# Mutating a minibinder against an Acidovorax DUF5071 protein

The target was a DUF5071 domain-containing protein from an unclassified Acidovorax.

Target sequence: MIFDQLVALLDKPNDEVWGLIWSDDALAILERHHELLIPEILIAWKQWPMNRQEHLACILGEVGSEDERLLIIELMLAPDPAVRHRAEEALNEHVMTVDIAKRAVPTATGFKF

Starting minibinder: MRRRFRRRYRRFLEFQRRNANSVVPLETIDLIEARAEQYRRAGGLDDSPELRRNAASVFSFLRELRRRAEAAAA

Backbone model:
Amino acid sequence: MIFDQLVALLDKPNDEVWGLIWSDDALAILERHHELLIPEILIAWKQWPMNRQEHLACILGEVGSEDERLLIIELMLAPDPAVRHRAEEALNEHVMTVDIAKRAVPTATGFKF
Amino acid sequence: MRRRFRRRYRRFLEFQRRNANSVVPLETIDLIEARAEQYRRAGGLDDSPELRRNAASVFSFLRELRRRAEAAAA
């Protein structure tokens, strides 16, 4: 199950290899399957161990969807300060992702695709 | 791809700061270097002077870490 693959990566130890390697792989899964995954994560994340919650917050921000925004905002209220810190970083990334998508939208002045 | 590399570079800077004077295991250096080479081969690192400087900085620091690891093993 793709959900189980994501969780296995989020459960890696909180070390340099997570930060530079496994987080990259986890983000690729999330980006590819976000329409399925983010709604399920919204239901489950409060029951997750703190390490998994922190790692989740580490990979949010690049999807740009409203479900992603909601999840980030919920994690900004999480009990663990490390989770909240990563969620604040994710919100900054989310804002940039949404802004970039807005710039790609054609304008009324004749930009066509 | 370029934005994704910028986030990766910020995380690399955090790693560099934490390990400014550390000895990092060779297997960890190998994993990080292989991932950086993967990004280089994908062509995203040559698109601007900024990206080229950032990539050079990554590989330069990895060489320094490898030098330290090899010296520590001697």

Every structure and binding effect described here was predicted by computation rather than measured.

## Trial 1: F12L

Phe12, on the binder's first helix, rested against the target's Leu20. With F12L, predicted binding went down, so the starting design remained the reference, meaning the best design so far. The variant could not be placed reliably on the target, but leucine may have covered Leu20 less well than the ring did.

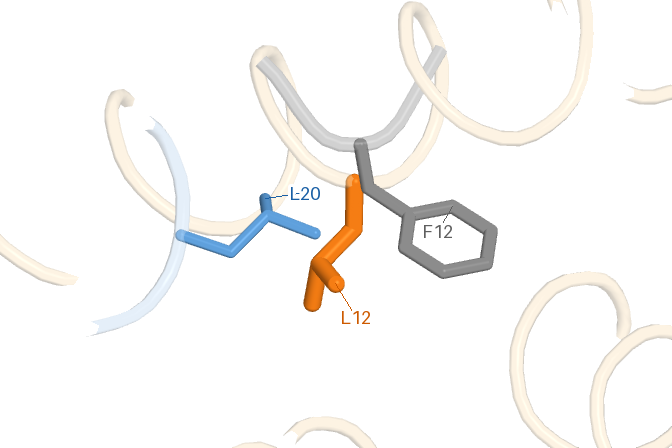
F12L beside target Leu20, with the old side chain gray, the new one orange and target residues blue. The close-ups each come from a single predicted structure, whose polar contacts are dashed; the text counts only contacts that most of the models share.

## Trial 2: F15V

Phe15, a turn further along, lay against the target's Glu16 and Leu20. The F15V variant was predicted to perform far worse than the reference. No dependable binding geometry emerged. Valine is short and a poor helix former, and either property could have contributed.

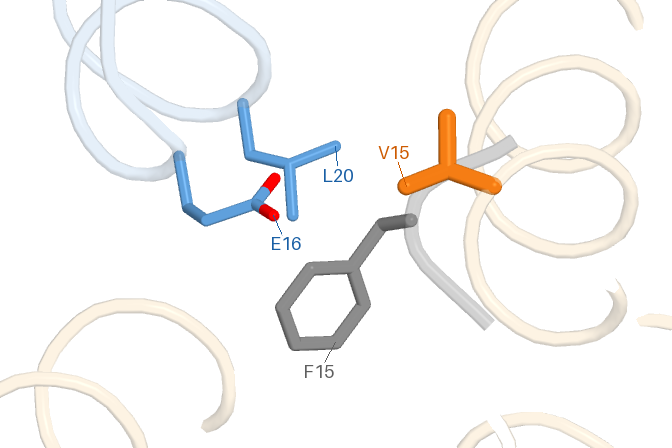
F15V laid onto the earlier design's pose, with target Glu16 and Leu20.

## Trial 3: R10S

Arg10 on helix 1 formed a salt bridge with the target's Glu93. With R10S, the modelled binder held the target about as firmly, and the reference kept its arginine. Serine made no lasting contact, which suggested that this bridge was worth little.

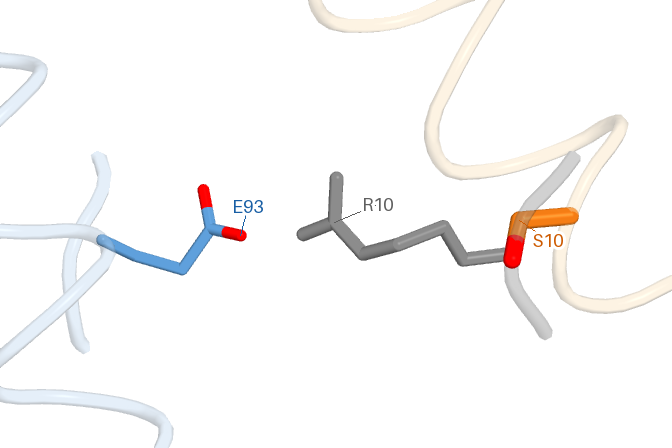
R10S near target Glu93.

## Trial 4: E14W

Glu14 on helix 1 paired with the target's Arg86 but also sat near the like-charged Glu89. E14W lowered predicted binding and was dropped. The variant's position on the target was uncertain. Possibly, losing the salt bridge and adding bulk cost more than relieving the repulsion gained.

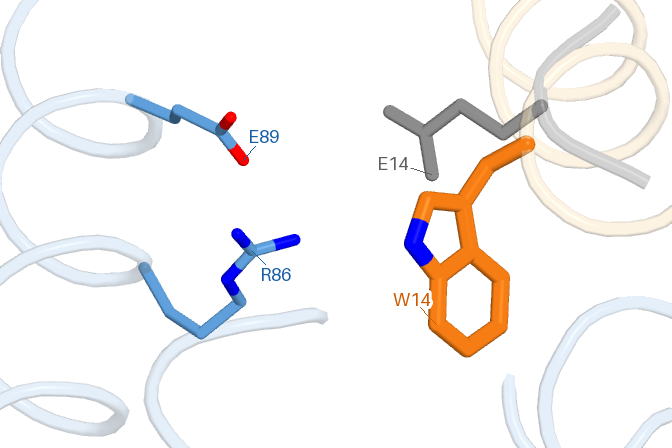
E14W with target Arg86 and Glu89.

## Trial 5: F15M

F15M put a flexible hydrophobic chain where the binder's ring had met target Glu16 and Leu20. In the prediction, it performed far worse than the reference. As with valine, no trustworthy complex was found, hinting that hydrophobicity alone could not replace a flat aromatic face.

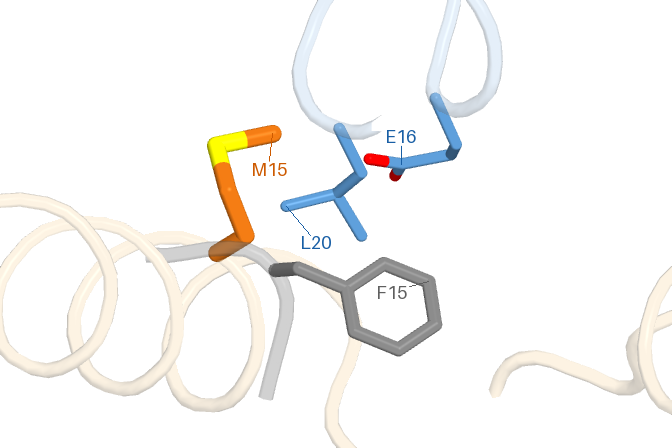
F15M superimposed on the earlier design's pose, with target Glu16 and Leu20.

## Trial 6: R8W

Arg8 on helix 1 lay against the target's Asp24 and formed a salt bridge with it. With R8W, the binder was predicted to hold the target far more firmly, and this variant became the reference.

Trp8 pressed against target Leu20 and hydrogen-bonded to its backbone, while the binder's Arg4 gained contact with target Glu62. Tryptophan probably suited the spot because its indole can cover a hydrophobic side chain and donate a hydrogen bond at once. A surface salt bridge, competing with water, often offers less.

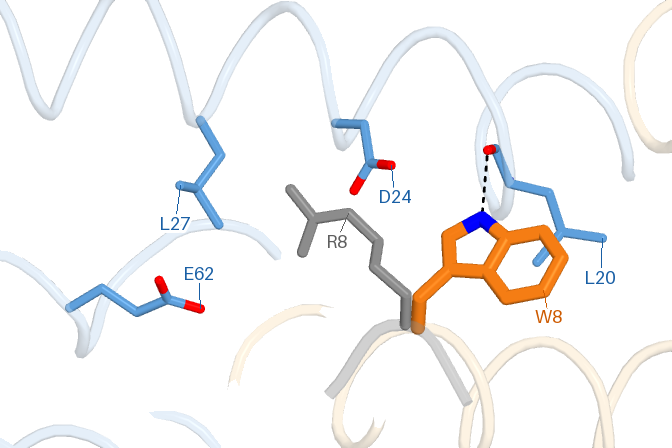
R8W among target Leu20, Asp24, Leu27 and Glu62.

## Trial 7: F15S

With Trp8 in place, F15S swapped the ring over target Glu16 and Leu20 for a small polar group. Computed binding went down, and Phe15 stayed. Serine hydrogen-bonded to Glu16 but no longer touched Leu20, and the new bond apparently did not repay the lost packing.

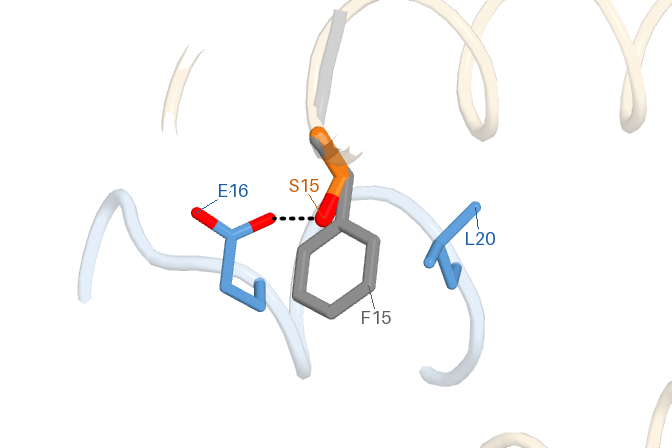
F15S beside target Glu16 and Leu20.

## Trial 8: L31Q

Leu31, on the binder's second helix, touched the target's Val17 and Ile21. The L31Q variant was predicted to outperform the reference and replaced it, carrying both R8W and L31Q forward.

Gln31 kept only the Ile21 contact. Elsewhere, binder Phe15 reached target Val17 and binder Ile32 reached target Ile21. The binder's Arg18 went from a salt bridge to simple packing with target Glu16, its Arg35 lost the bridge to target Asp24, and its Arg4 stopped packing against target Glu62. A small resettling over the hydrophobic patch may have helped, though these mixed changes gave no clear explanation.

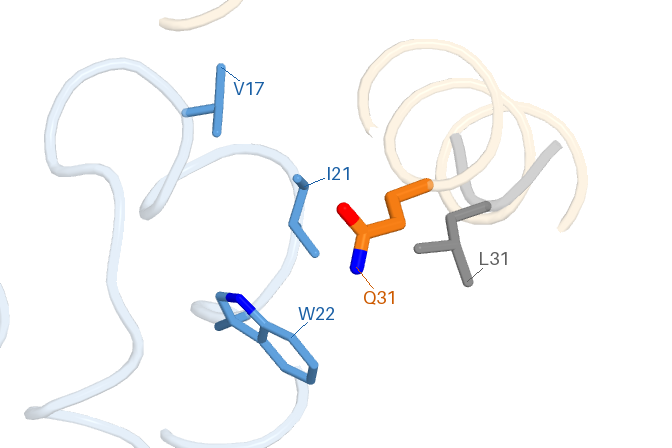
L31Q with target Val17, Ile21 and Trp22.

## Trial 9: L13R

Leu13 on helix 1 had no consistent contact with the target. With L13R, the binder's predicted hold was about as firm as before, and the mutation was not kept. Arginine found no partner either, as might be expected outside the binding face.

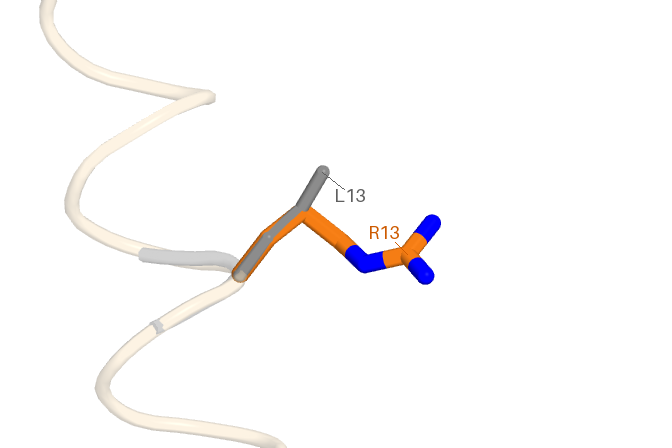
L13R, with no target residue close enough to draw.

## Trial 10: R3Q

Arg3, near the start of helix 1, formed a salt bridge with target Glu93, hydrogen-bonded to that residue's backbone and to Thr97, and leaned on Ile100. Predicted binding fell with R3Q, leaving the reference unchanged. Glutamine still hydrogen-bonded to Glu93 and Thr97, so the likely cost was the missing charge, the lost Ile100 contact, or both.

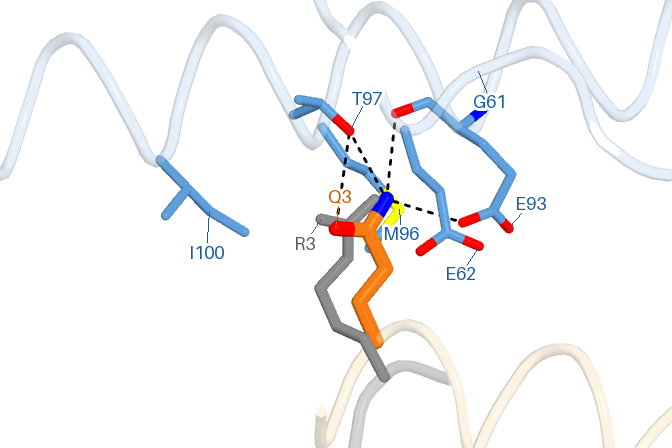
R3Q with target residues including Glu93, Thr97 and Ile100.

## Trial 11: R7Q

Arg7 on helix 1 hydrogen-bonded to the backbone of target Cys58 and Leu60, paired with Glu62 and lay against Glu93. The R7Q variant was computed to perform far worse than the reference.

Glutamine engaged only Glu93, through packing and a hydrogen bond, and among other shifts the binder's Arg10 lost its bridge to that residue. Arginine's reach and charged guanidinium group probably anchored the helix to the target's backbone carbonyls and Glu62 in a way a shorter, neutral amide could not.

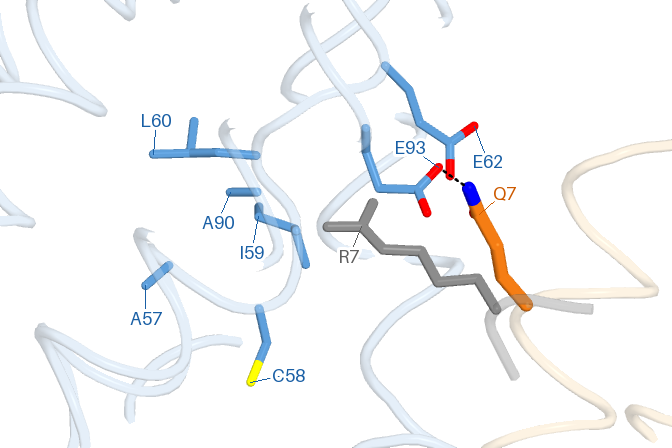
R7Q with target residues including Cys58, Leu60, Glu62 and Glu93.

## Trial 12: R3E

R3E reversed the charge of the binder residue that met target Glu93, Thr97 and Ile100. The modelled binder held the target less firmly, so Arg3 was retained. Glutamate made no stable contact, plausibly because an acidic side chain had little reason to approach Glu93.

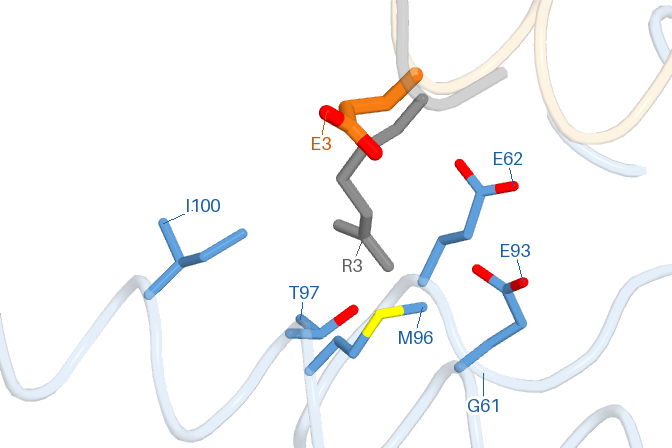
R3E with nearby target residues including Glu62, Glu93 and Thr97.

## Trial 13: Y39R

Tyr39 on helix 2 hydrogen-bonded to the target's Asp24. With Y39R, predicted binding dropped sharply, and the mutation was discarded.

Arginine did form a salt bridge with Asp24. Meanwhile, binder Arg3 gained a bridge to target Glu62 and lost its bond to the Glu93 backbone. These contacts did not explain so large a loss, although the tyrosine ring may have helped support the binder's own structure.

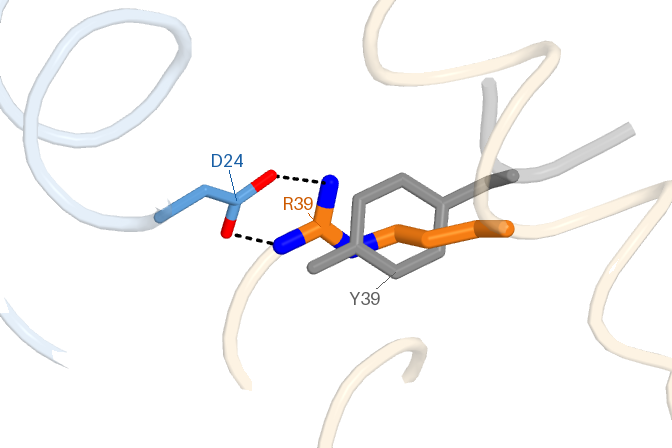
Y39R beside target Asp24.

## Trial 14: W8M

The binder's Trp8 covered target Leu20 and bonded to its backbone. The W8M variant fared far worse than the reference in the prediction. Methionine still touched Leu20 but could not donate the hydrogen bond, and other contacts shifted, including the loss of binder Phe15 against target Val17. Like the original arginine, it seemed unable to match the indole's combination of broad surface and well-placed donor.

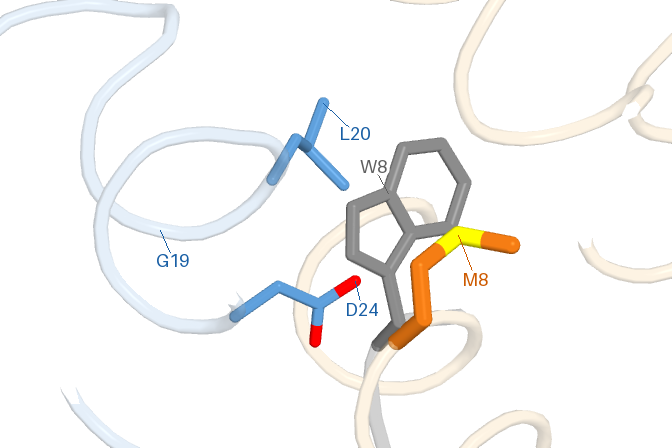
W8M with target Gly19, Leu20 and Asp24.

## Trial 15: R3Y

R3Y placed an aromatic ring where the binder's arginine had engaged target Glu93, Thr97 and Ile100. The binder was predicted to grip less firmly, and the reference stood. Tyrosine settled against target Met96 and Ile100 but made none of the polar contacts. As with glutamine and glutamate, losing the charge pairing with Glu93 was a likely cost.

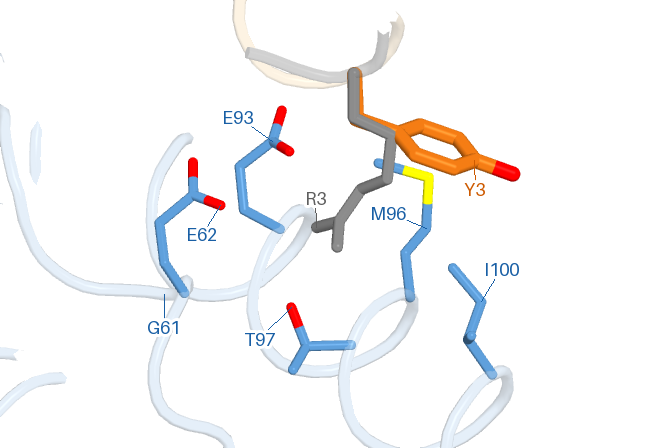
R3Y with target residues including Glu93, Met96 and Ile100.

## Trial 16: F15I

In the reference, binder Phe15 now spanned target Glu16, Val17 and Leu20. Computed binding fell steeply with F15I, which was not kept. Isoleucine touched Glu16 and Leu20 but missed Val17, and binder Ile32 came away from target Ile21. Together with valine, methionine and serine, this pointed to a need for the ring's size and shape.

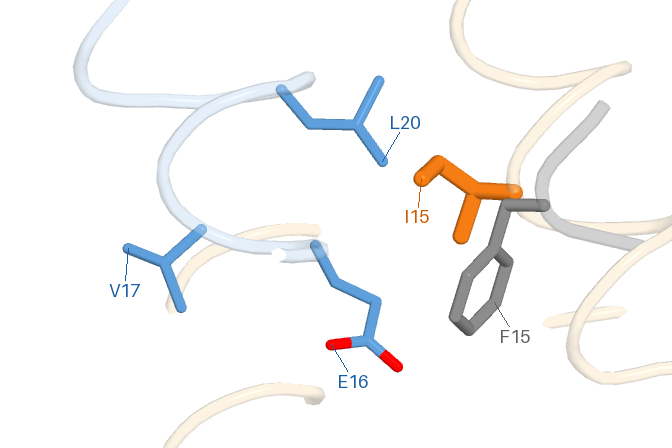
F15I against target Glu16, Val17 and Leu20.

## The resulting design

The best design overall carried R8W and L31Q. It was predicted to bind far better than the starting design, with a confidently modelled interface.

Final sequence: MRRRFRRWYRRFLEFQRRNANSVVPLETIDQIEARAEQYRRAGGLDDSPELRRNAASVFSFLRELRRRAEAAAA

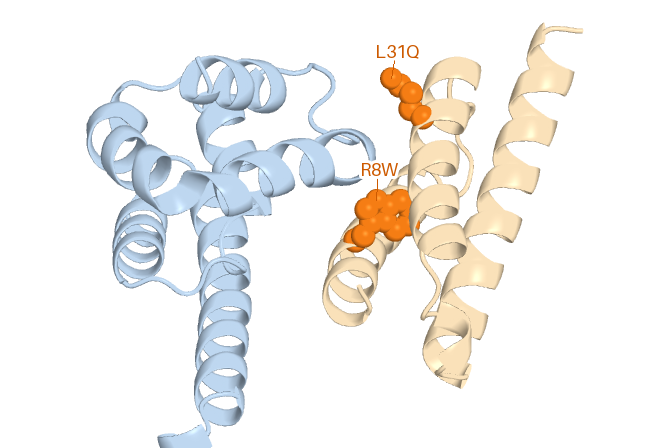
The whole final complex, with the target pale blue, the binder pale orange and the side chains changed by R8W and L31Q as orange spheres.

## What this target wants from a binder

The predictions favored aromatic side chains around the target's Leu20: tryptophan at binder position 8, with its backbone hydrogen bond, and phenylalanine at 12 and 15. Beside target Ile21, they preferred glutamine to leucine at position 31.

Near the target's acidic Glu62 and Glu93, they favored arginine at binder position 3 and especially at 7, where in each case the side chain also bonded to the target's backbone. Binder Glu14 opposite target Arg86 and binder Tyr39 opposite target Asp24 were worth keeping, though each was compared with only one alternative. Positions 10 and 13 tolerated the mutations tried.

The changes to avoid, by these predictions, were replacing the interface rings with aliphatic or polar side chains and removing the positive charge at 3 or 7. A salt bridge alone was a poor guide to predicted binding: the one at position 10 was dispensable, the one at 8 was bettered by tryptophan, and the one introduced at 39 came with a large loss.